# Substitutions in a nanobody designed against a LuxR family regulator

The starting design was a nanobody (VHH) modelled with all three CDR loops against a mostly helical surface of a LuxR family transcriptional regulator from Nocardioides, possibly a single domain of it. All structures and binding effects here are a prediction model's presumably reasonable guesses, not measurements.

Target sequence: MTLAISEPRAHLPVRRLDRLSRRELEVLELIAEGFSNAAIAAELYVAGKTVETVCSNIFRKLELHPSDHVNRRVLAVLVLLRETAS

Starting nanobody: QVQLVESGGGVVQPGRSLRLSCAASGFVKYISRMGWYRQAPGKQRELVARIKLALNKTNYADSVKGRFTISRDNSKNTMYLQMNSLKPEDTAVYYCAAAFFSRNADVFDHWGQGTQVTVSS

Predicted complex (target, then binder):
């Protein structure tokens, strides 16, 4: 079954991505494009620790917990791809 | 929903300058890329300039490099196109465009109504 595309309600948080700030969405997009934390820090002219903090906030807001079995960076990209699919 | 409103078009003599503005409203948080396109009568719409917002990375059509500058004001959700050294071949309707974060394509799917730029003697 193919669901018709519809816009979500503007003010209701229906996706985990809706919890992210604008800067967190930008960083997640760069991660999805294959940038390392070091590359993100260089491109945004911020310290590496700042990027680490932003990434930790992304994982927390997406409810991605540390685990030896998964890579949270990869899981965050999958959330981005799945929740922005039309 | 995103609304894009262009302004700043007009009629100018060759060699003069114009500055186009594009004000974005609505779901602006989700805009990842913005750009300017133009369409002259009888021609296909073509990319003029594009900006990727995360890094402010810009790309320009070869025909406008060195003359046009795309920029943005983060505090006003507004994108600009500074057009210097205008030529008659720059005559076209100029459109603001935006794309959301998406896995499928870097395809612009939000468009303004357009603003006319006419360069003539």
């Amino acid at each position: 079954m193919t669901l018709a595309i519809s816009e979500p309600r503007a003010h209701l948080p229906v996706r985990r991505l809706d919890r992210l700030s604008r800067r967190e969405l930008e960083v997640l997009e760069l991660i999805a494009e294959g940038f390392s934390n070091a590359a993100i820090a260089a491109e945004l002219y911020v310290a590496g620790k700042t990027v680490e903090t932003v990434c930790s906030n992304i994982f927390r807001k997406l409810e991605l917990h540390p685990s030896d079995h998964v890579n949270r960076r990869v899981l965050a990209v999958l959330v981005l791809l799945r929740e922005t699919a039309s | 929903q995103v609304q894009l409103v262009e302004s700043g078009g007009g009629v100018v003599q060759p060699g003069r300058s114009l500055r186009l503005s594009c004000a974005a409203s609505g779901f602006v948080k989700y805009i990842s890329r913005m750009g300017w396109y133009r369409q002259a009568p009888g021609k296909q719409r073509e990319l003029v300039a594009r900006i990727k917002l995360a890094l402010n990375k810009t790309n320009y059509a070869d025909s406008v490099k060195g003359r046009f500058t795309i920029s943005r004001d983060n505090s006003k959700n507004t994108m600009y196109l500074q057009m210097n050294s205008l030529k008659p071949e720059d005559t076209a309707v100029y459109y603001c465009a935006a794309a959301f974060f998406s896995r499928n394509a870097d395809v612009f799917d939000h468009w303004g109504q357009g603003t006319q730029v006419t360069v003539s003697s």

Numbering runs sequentially along each chain rather than by an antibody scheme. In CDR1, Lys29, Tyr30 and Ile31 hydrogen bonded to the target around Asp18, Leu20 and Arg22, while Ser32 and Arg33 engaged target Glu29. In CDR2, Lys52 paired with target Glu33, and Ala54 and Leu55 rested on the helices nearby. CDR3 contributed Phe101 and Arg103. Every substitution was in the nanobody, and each mutant was compared with the parent sequence, meaning the best design up to that point.

## 1. Phe101Met

Phe101 in CDR3 lay against target Arg22, Leu25, Glu26 and Glu29. Methionine here gave a large predicted loss, and the parent sequence was kept. The model could not place the mutant reliably. In this background, a flexible chain may have been a poor replacement for the broad, rigid ring.

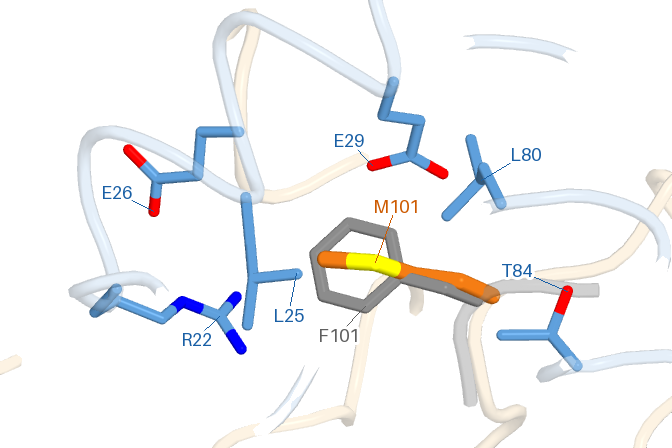
Phe101Met, with the old side chain in gray, the new one in orange and target residues, including Arg22, Leu25, Glu26 and Glu29, in blue. Throughout, dashed lines are the polar contacts of just the one model drawn; a bond that most other predictions lack is treated as absent in the text.

## 2. Arg33Tyr, Phe101Met and Arg103Met

Arg33 in CDR1 formed a salt bridge with target Glu29, Phe101 covered the same helix, and Arg103 in CDR3 leaned on target Leu81. The mutant came out far behind in the prediction, with no dependable binding mode. Phe101Met alone had done similar damage, and the other substitutions did not rescue it here.

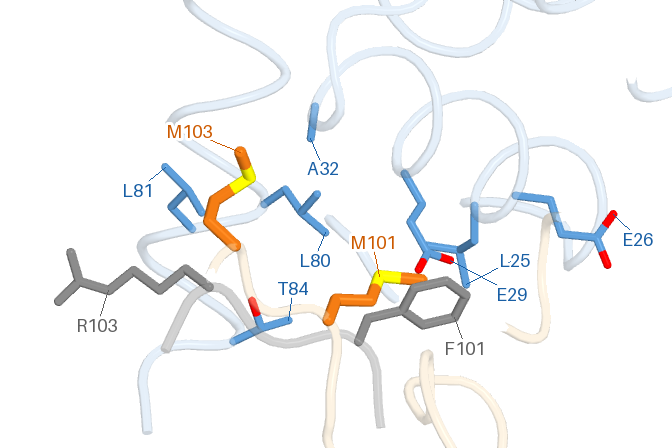
Phe101Met and Arg103Met, with target residues including Leu25, Glu29 and Leu81.

## 3. Val28Thr

Val28 in CDR1 only grazed target Arg22. Threonine was predicted to be harmless but no improvement, so it was not adopted. It brushed the same arginine, and a similarly sized branched residue at the rim probably changed little that the target could sense.

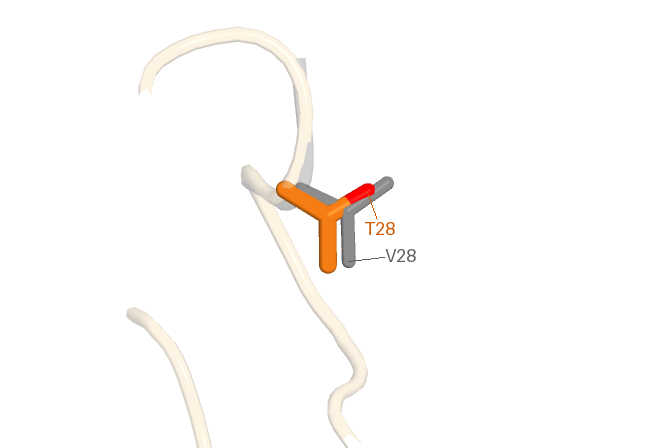
Val28Thr, with no target residue near enough to draw.

## 4. Tyr30Phe, Phe101Leu and Ser102Thr

Tyr30 in CDR1 hydrogen bonded to target Asp18 and shared target Leu25 with Phe101, while Ser102 in CDR3 just reached target Thr84. By the model, this mutant was much less likely to bind, and its placement was uncertain. Phenylalanine lacks the hydroxyl that can bond to aspartate, and leucine offers less surface than a ring. Either could have mattered, but the substitutions were not separated.

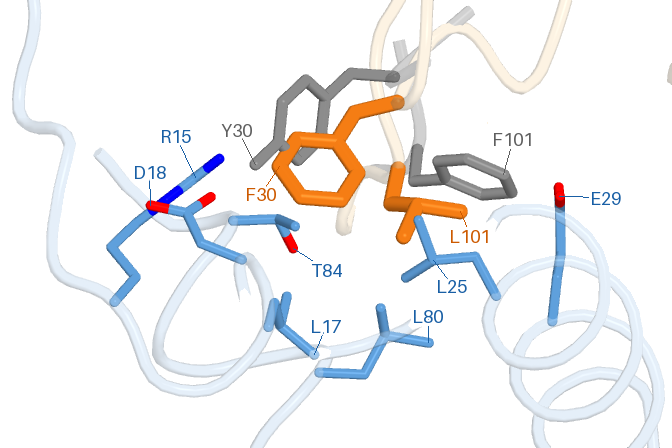
Phe101Leu and Tyr30Phe, with target residues including Leu17, Asp18, Leu25 and Glu29.

## 5. Phe101Pro, Ser102Arg and Arg103His

These consecutive CDR3 positions met, respectively, the target helix bearing Leu25 and Glu29, the edge of target Thr84, and target Leu81. The mutant scored far below the parent sequence, and no trustworthy complex emerged. Proline at 101 may have distorted the loop while removing packing surface, though its neighbours could share the blame.

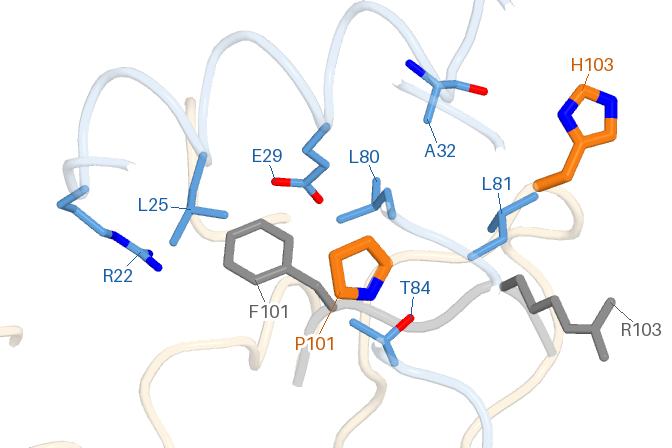
Phe101Pro and Arg103His, with target residues including Leu25, Glu29, Leu81 and Thr84.

## 6. Leu53Asp

Leu53 in CDR2 made only glancing contact with target Arg22 and Glu26. Aspartate was predicted to be harmful, leaving the binding geometry unresolved. A plausible cause was repulsion, since the new negative charge would approach a target helix carrying Glu26, Glu29 and Glu33.

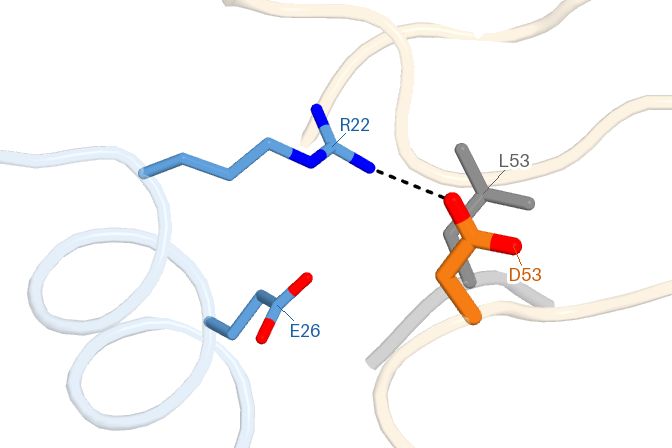
Leu53Asp beside target Arg22 and Glu26.

## 7. Ser32Pro

Ser32 in CDR1 hydrogen bonded to target Glu29. Proline brought a large predicted loss, and the model found no convincing fit. With neither a hydroxyl nor a backbone NH, proline cannot donate that bond, and its ring may also have bent a loop that the interface depended on.

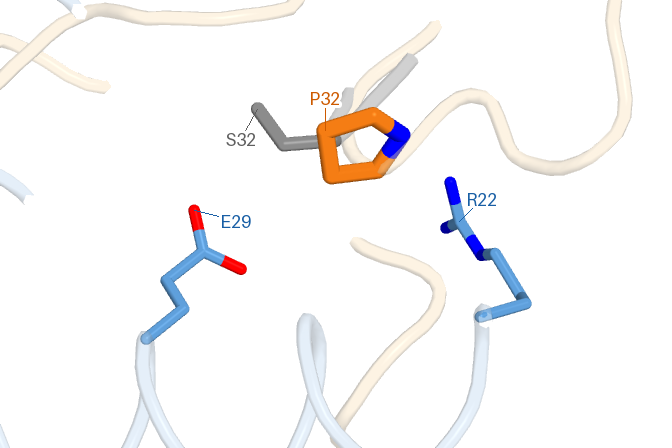
Ser32Pro, with the mutant overlaid on the parent's pose near target Arg22 and Glu29.

## 8. Arg103Pro

Arg103 in CDR3 rested against target Leu81. The proline mutant came out ahead in the prediction and became the parent sequence.

Pro103 kept the Leu81 contact, but the nanobody shifted. Its Tyr30 gained packing with target Leu17 and a hydrogen bond to the target backbone at Asp18. Its Phe101 left target Leu25 and Glu26 and reached target Ala32, while its Arg33 lost the salt bridge to target Glu29. Proline restricts the backbone, which in this background may have steered CDR3 toward a better overall seating.

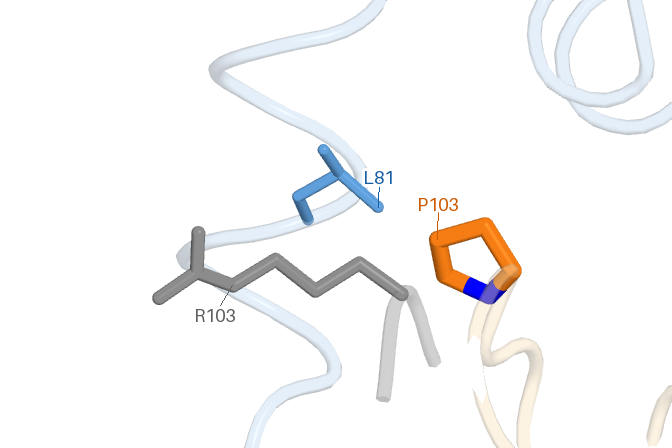
Arg103Pro at target Leu81, with the previous nanobody overlaid on the new pose.

## 9. Phe101Met

In the new parent sequence, Phe101 touched target Glu29, Ala32, Glu33, Leu80 and Leu81, and its backbone bonded to target Thr84. Methionine scored below it and was not kept.

Met101 settled on target Leu25 and Glu29. Nanobody Pro103 traded target Leu81 for Thr84 and Ala85, and nanobody Leu55 lost target Leu44. With the rest of the sequence unchanged, the new packing apparently did not repay what was given up.

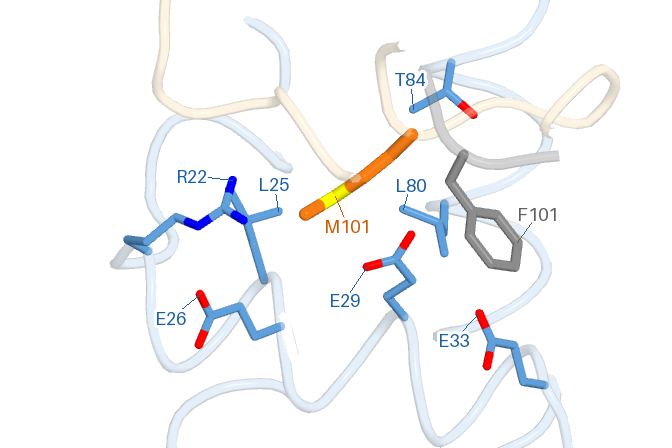
Phe101Met, with target residues including Leu25, Glu29, Glu33 and Leu80.

## 10. Ala105Ser

Ala105 in CDR3 had no persistent contact with the target. Serine came out level in the prediction, so the parent sequence stayed. It found no lasting partner either, which probably explains why an added hydroxyl made so little difference.

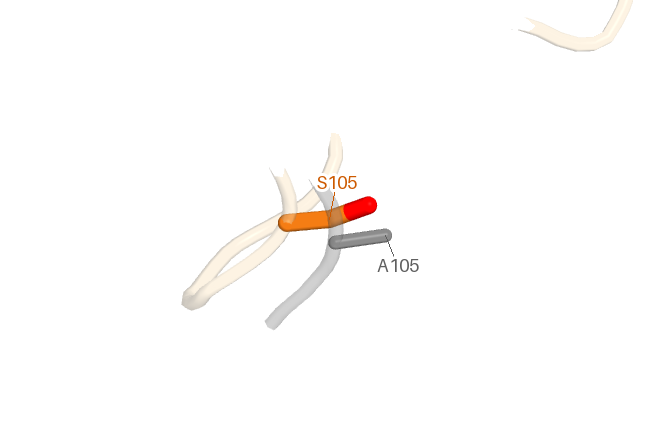
Ala105Ser, with no target residue within drawing range.

## 11. Leu55Phe

Leu55 in CDR2 sat in a largely hydrophobic patch formed by target Leu30, Phe35, Glu43 and Leu44. Phenylalanine made the nanobody less likely to bind, by the model. The ring retained only Leu30 and Glu43 on the target, suggesting that a larger, flatter side chain fitted this patch less well than branched leucine.

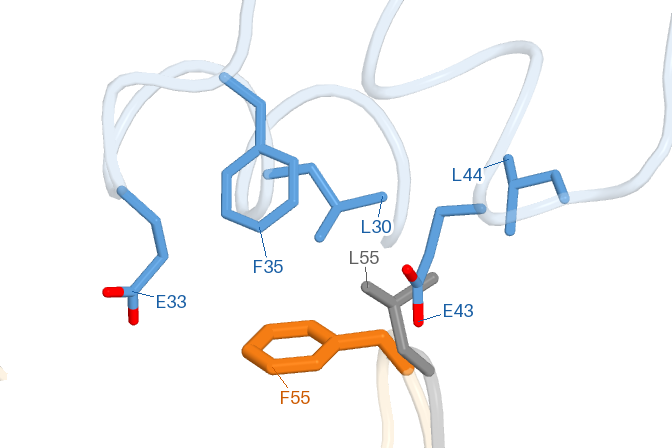
Leu55Phe among target Leu30, Glu33, Phe35, Glu43 and Leu44.

## 12. Lys29Asp, Leu55Arg and Asp109Tyr

Lys29 in CDR1 hydrogen bonded to the target backbone at Asp18 and Leu20, bonded through its own backbone to target Arg22, and lay on target Leu25. Leu55 filled its hydrophobic patch, and Asp109 in CDR3 had no stable contact. Together the substitutions were predicted to be very harmful, and no reliable complex was obtained. Aspartate cannot replace lysine as a donor to backbone carbonyls, and arginine would bring charge into a greasy site, so either may have contributed.

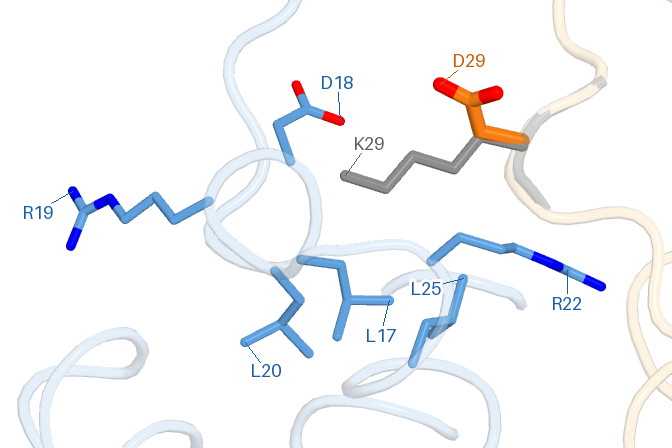
Lys29Asp, with the mutant overlaid on the parent's pose near target residues including Asp18, Leu20, Arg22 and Leu25.

## 13. Phe101Gly

Phe101 in CDR3 spanned the target surface from Glu29 to Leu80 and Leu81. The glycine mutant fell far behind in the prediction and could not be placed with confidence. Removing the side chain probably left a gap at the interface while making the loop floppier.

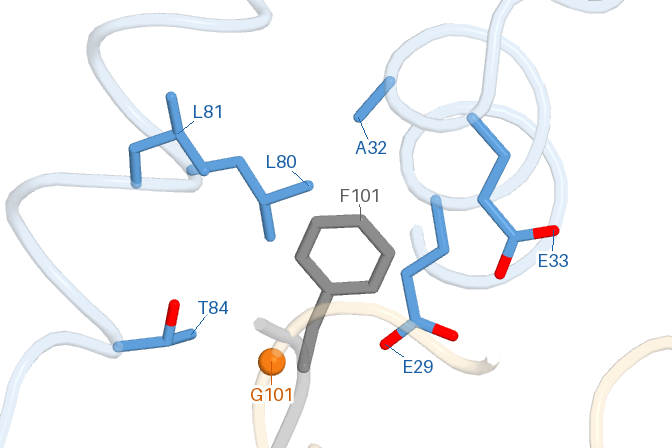
Phe101Gly, with the mutant overlaid on the parent's pose near target residues including Glu29, Ala32, Leu80 and Leu81.

## 14. Val28Thr, Arg33Tyr and Phe101Met

By now, neither Val28 nor Arg33 in CDR1 held a consistent target contact, while Phe101 still lay between target Glu29 and Leu81. The combination gave a predicted gain, and all three substitutions entered the parent sequence.

Met101 lay against target Leu25, Glu26 and Glu29, Thr28 skimmed target Arg22, and Tyr33 had no regular partner. Nanobody Lys52 gained a salt bridge to target Glu29, Pro103 added target Thr84 and Ala85, and Leu55 lost target Leu44.

Phe101Met alone had been a predicted loss on this same parent, so one or both CDR1 substitutions made the difference. Perhaps removing Arg33 let Lys52 approach the glutamate, but no mutant isolated that effect.

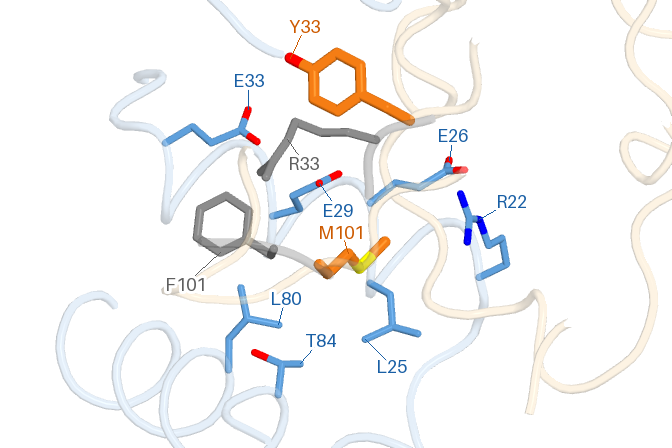
Phe101Met and Arg33Tyr, with target residues including Leu25, Glu26, Glu29 and Glu33.

## 15. Thr28Trp, Lys29Tyr and Ala54Asp

Thr28 lightly touched target Arg22, Lys29 held the target backbone at Asp18 and Leu20, and Ala54 in CDR2 nestled against target Glu26 and Leu30. This mutant scored far below the parent sequence, with no credible docking. Losing the lysine's bonds, crowding CDR1 with aromatic rings and putting aspartate beside a glutamate were all possible causes.

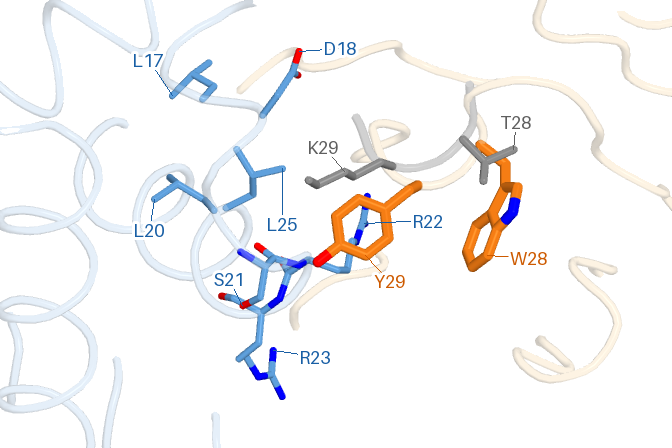
Lys29Tyr and Thr28Trp, with the mutant overlaid on the parent's pose near target residues including Asp18, Leu20 and Arg22.

## 16. Met34Val

Met34 in CDR1 made no sustained contact with the target. Valine was predicted to be helpful and was carried forward. It made no such contact either, so the interface contacts did not explain the gain. This position usually points into a nanobody's core, where a shorter, branched residue might have adjusted the support under CDR1.

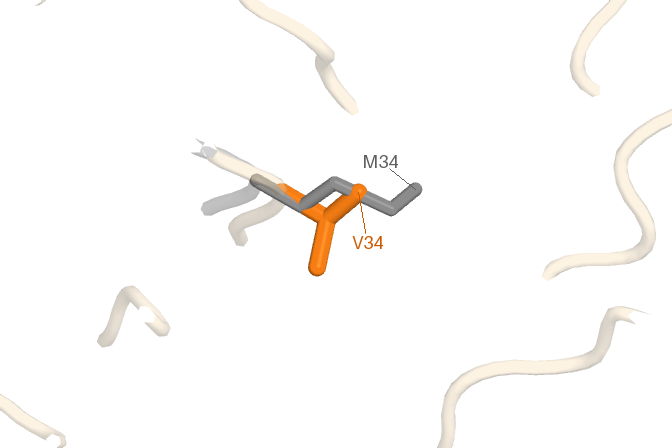
Met34Val, with no target residue close enough to show.

## 17. Met101Tyr

Met101 in CDR3 rested on target Leu25 and Glu29. Tyrosine produced a large predicted loss and left the nanobody without a well-defined position. Although phenylalanine had suited earlier parents, the rearranged site may no longer have accommodated a ring, or the hydroxyl may have been buried without a partner.

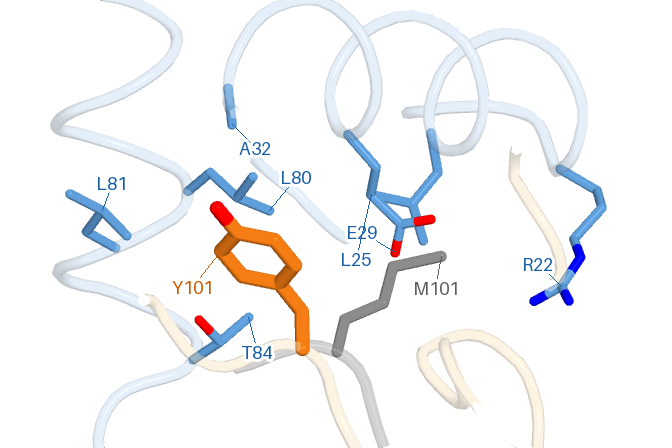
Met101Tyr, with target residues including Leu25, Glu29, Ala32 and Leu80.

## 18. Pro103Arg

Pro103 in CDR3 contacted target Leu81, Thr84 and Ala85. Restoring the original arginine left the prediction essentially unchanged, and proline was retained. Arginine only brushed target Ala85, so the lost packing evidently counted for little. The intervening substitutions may have made proline's earlier benefit redundant.

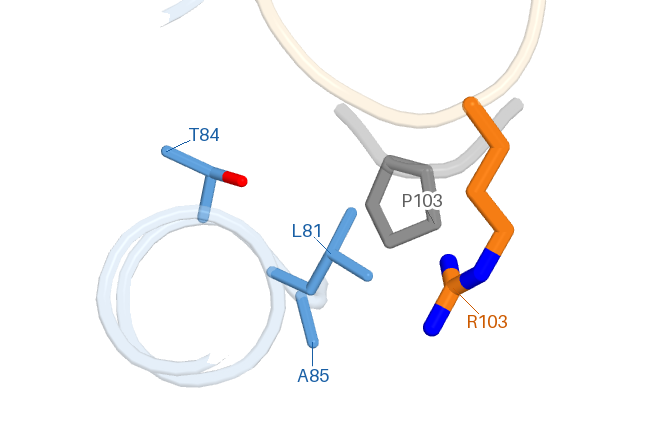
Pro103Arg beside target Leu81, Thr84 and Ala85.

## 19. Leu55Gly

Leu55 in CDR2 still leaned on target Leu30 and Glu43. With glycine, the nanobody was far less likely to bind, by the model, and no secure arrangement was found. Stripping away the side chain probably cost hydrophobic packing and loosened CDR2.

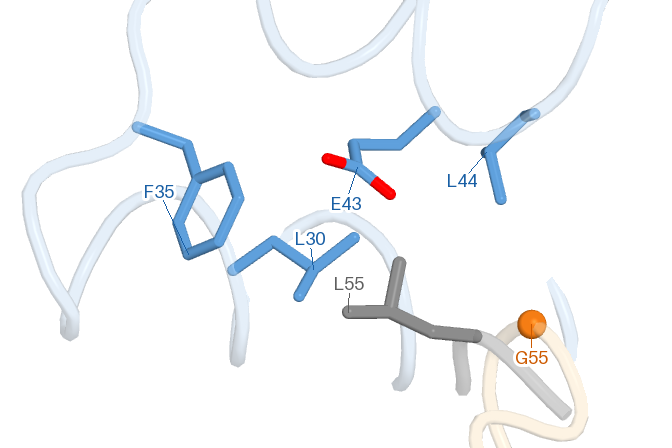
Leu55Gly, with the mutant overlaid on the parent's pose near target Leu30, Phe35, Glu43 and Leu44.

## The final design and what the predictions favor

The best design was mutant 16, which carried Val28Thr, Arg33Tyr, Met34Val, Phe101Met and Arg103Pro. It came out far ahead of the start in the prediction, with a confidently modelled interface.

Final nanobody: QVQLVESGGGVVQPGRSLRLSCAASGFTKYISYVGWYRQAPGKQRELVARIKLALNKTNYADSVKGRFTISRDNSKNTMYLQMNSLKPEDTAVYYCAAAFMSPNADVFDHWGQGTQVTVSS

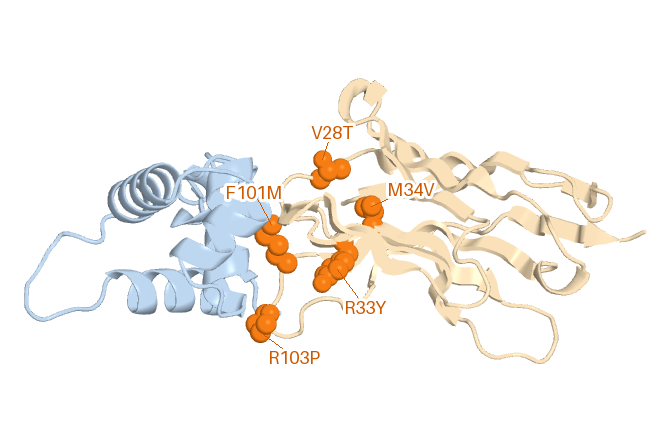
The final complex, with the target in pale blue, the nanobody in pale orange and side chains that differ from the start as orange spheres.

In CDR1, the predictions favor keeping the hydrogen bonds: Lys29 to the target backbone at Asp18 and Leu20, Tyr30 to target Asp18, the Ile31 backbone to target Arg22, and Ser32 to target Glu29. The Tyr30 ring also covered target Arg15, Leu17 and Leu25. Of these nanobody positions, only 32 was tested alone.

In CDR2, the favored design met the acidic helix with a positive Lys52, which paired with target Glu29 and Glu33 and was never varied. Small Ala54 fitted against target Glu26 and Leu30, and at 55 the predictions preferred leucine to both phenylalanine and glycine.

In CDR3, they favor a substantial hydrophobic side chain at 101: phenylalanine in the earlier backgrounds, and methionine on target Leu25 and Glu29 alongside Thr28 and Tyr33. Pro103 covered target Leu81, Thr84 and Ala85, although arginine eventually did about as well. Away from the contacts, valine was preferred to methionine at nanobody position 34.

The predictions argue against aspartate near the target's glutamates, proline at 32, glycine at 55 or 101, and tyrosine at 101. They also caution against assuming that a substitution's effect will carry over from one parent sequence to another.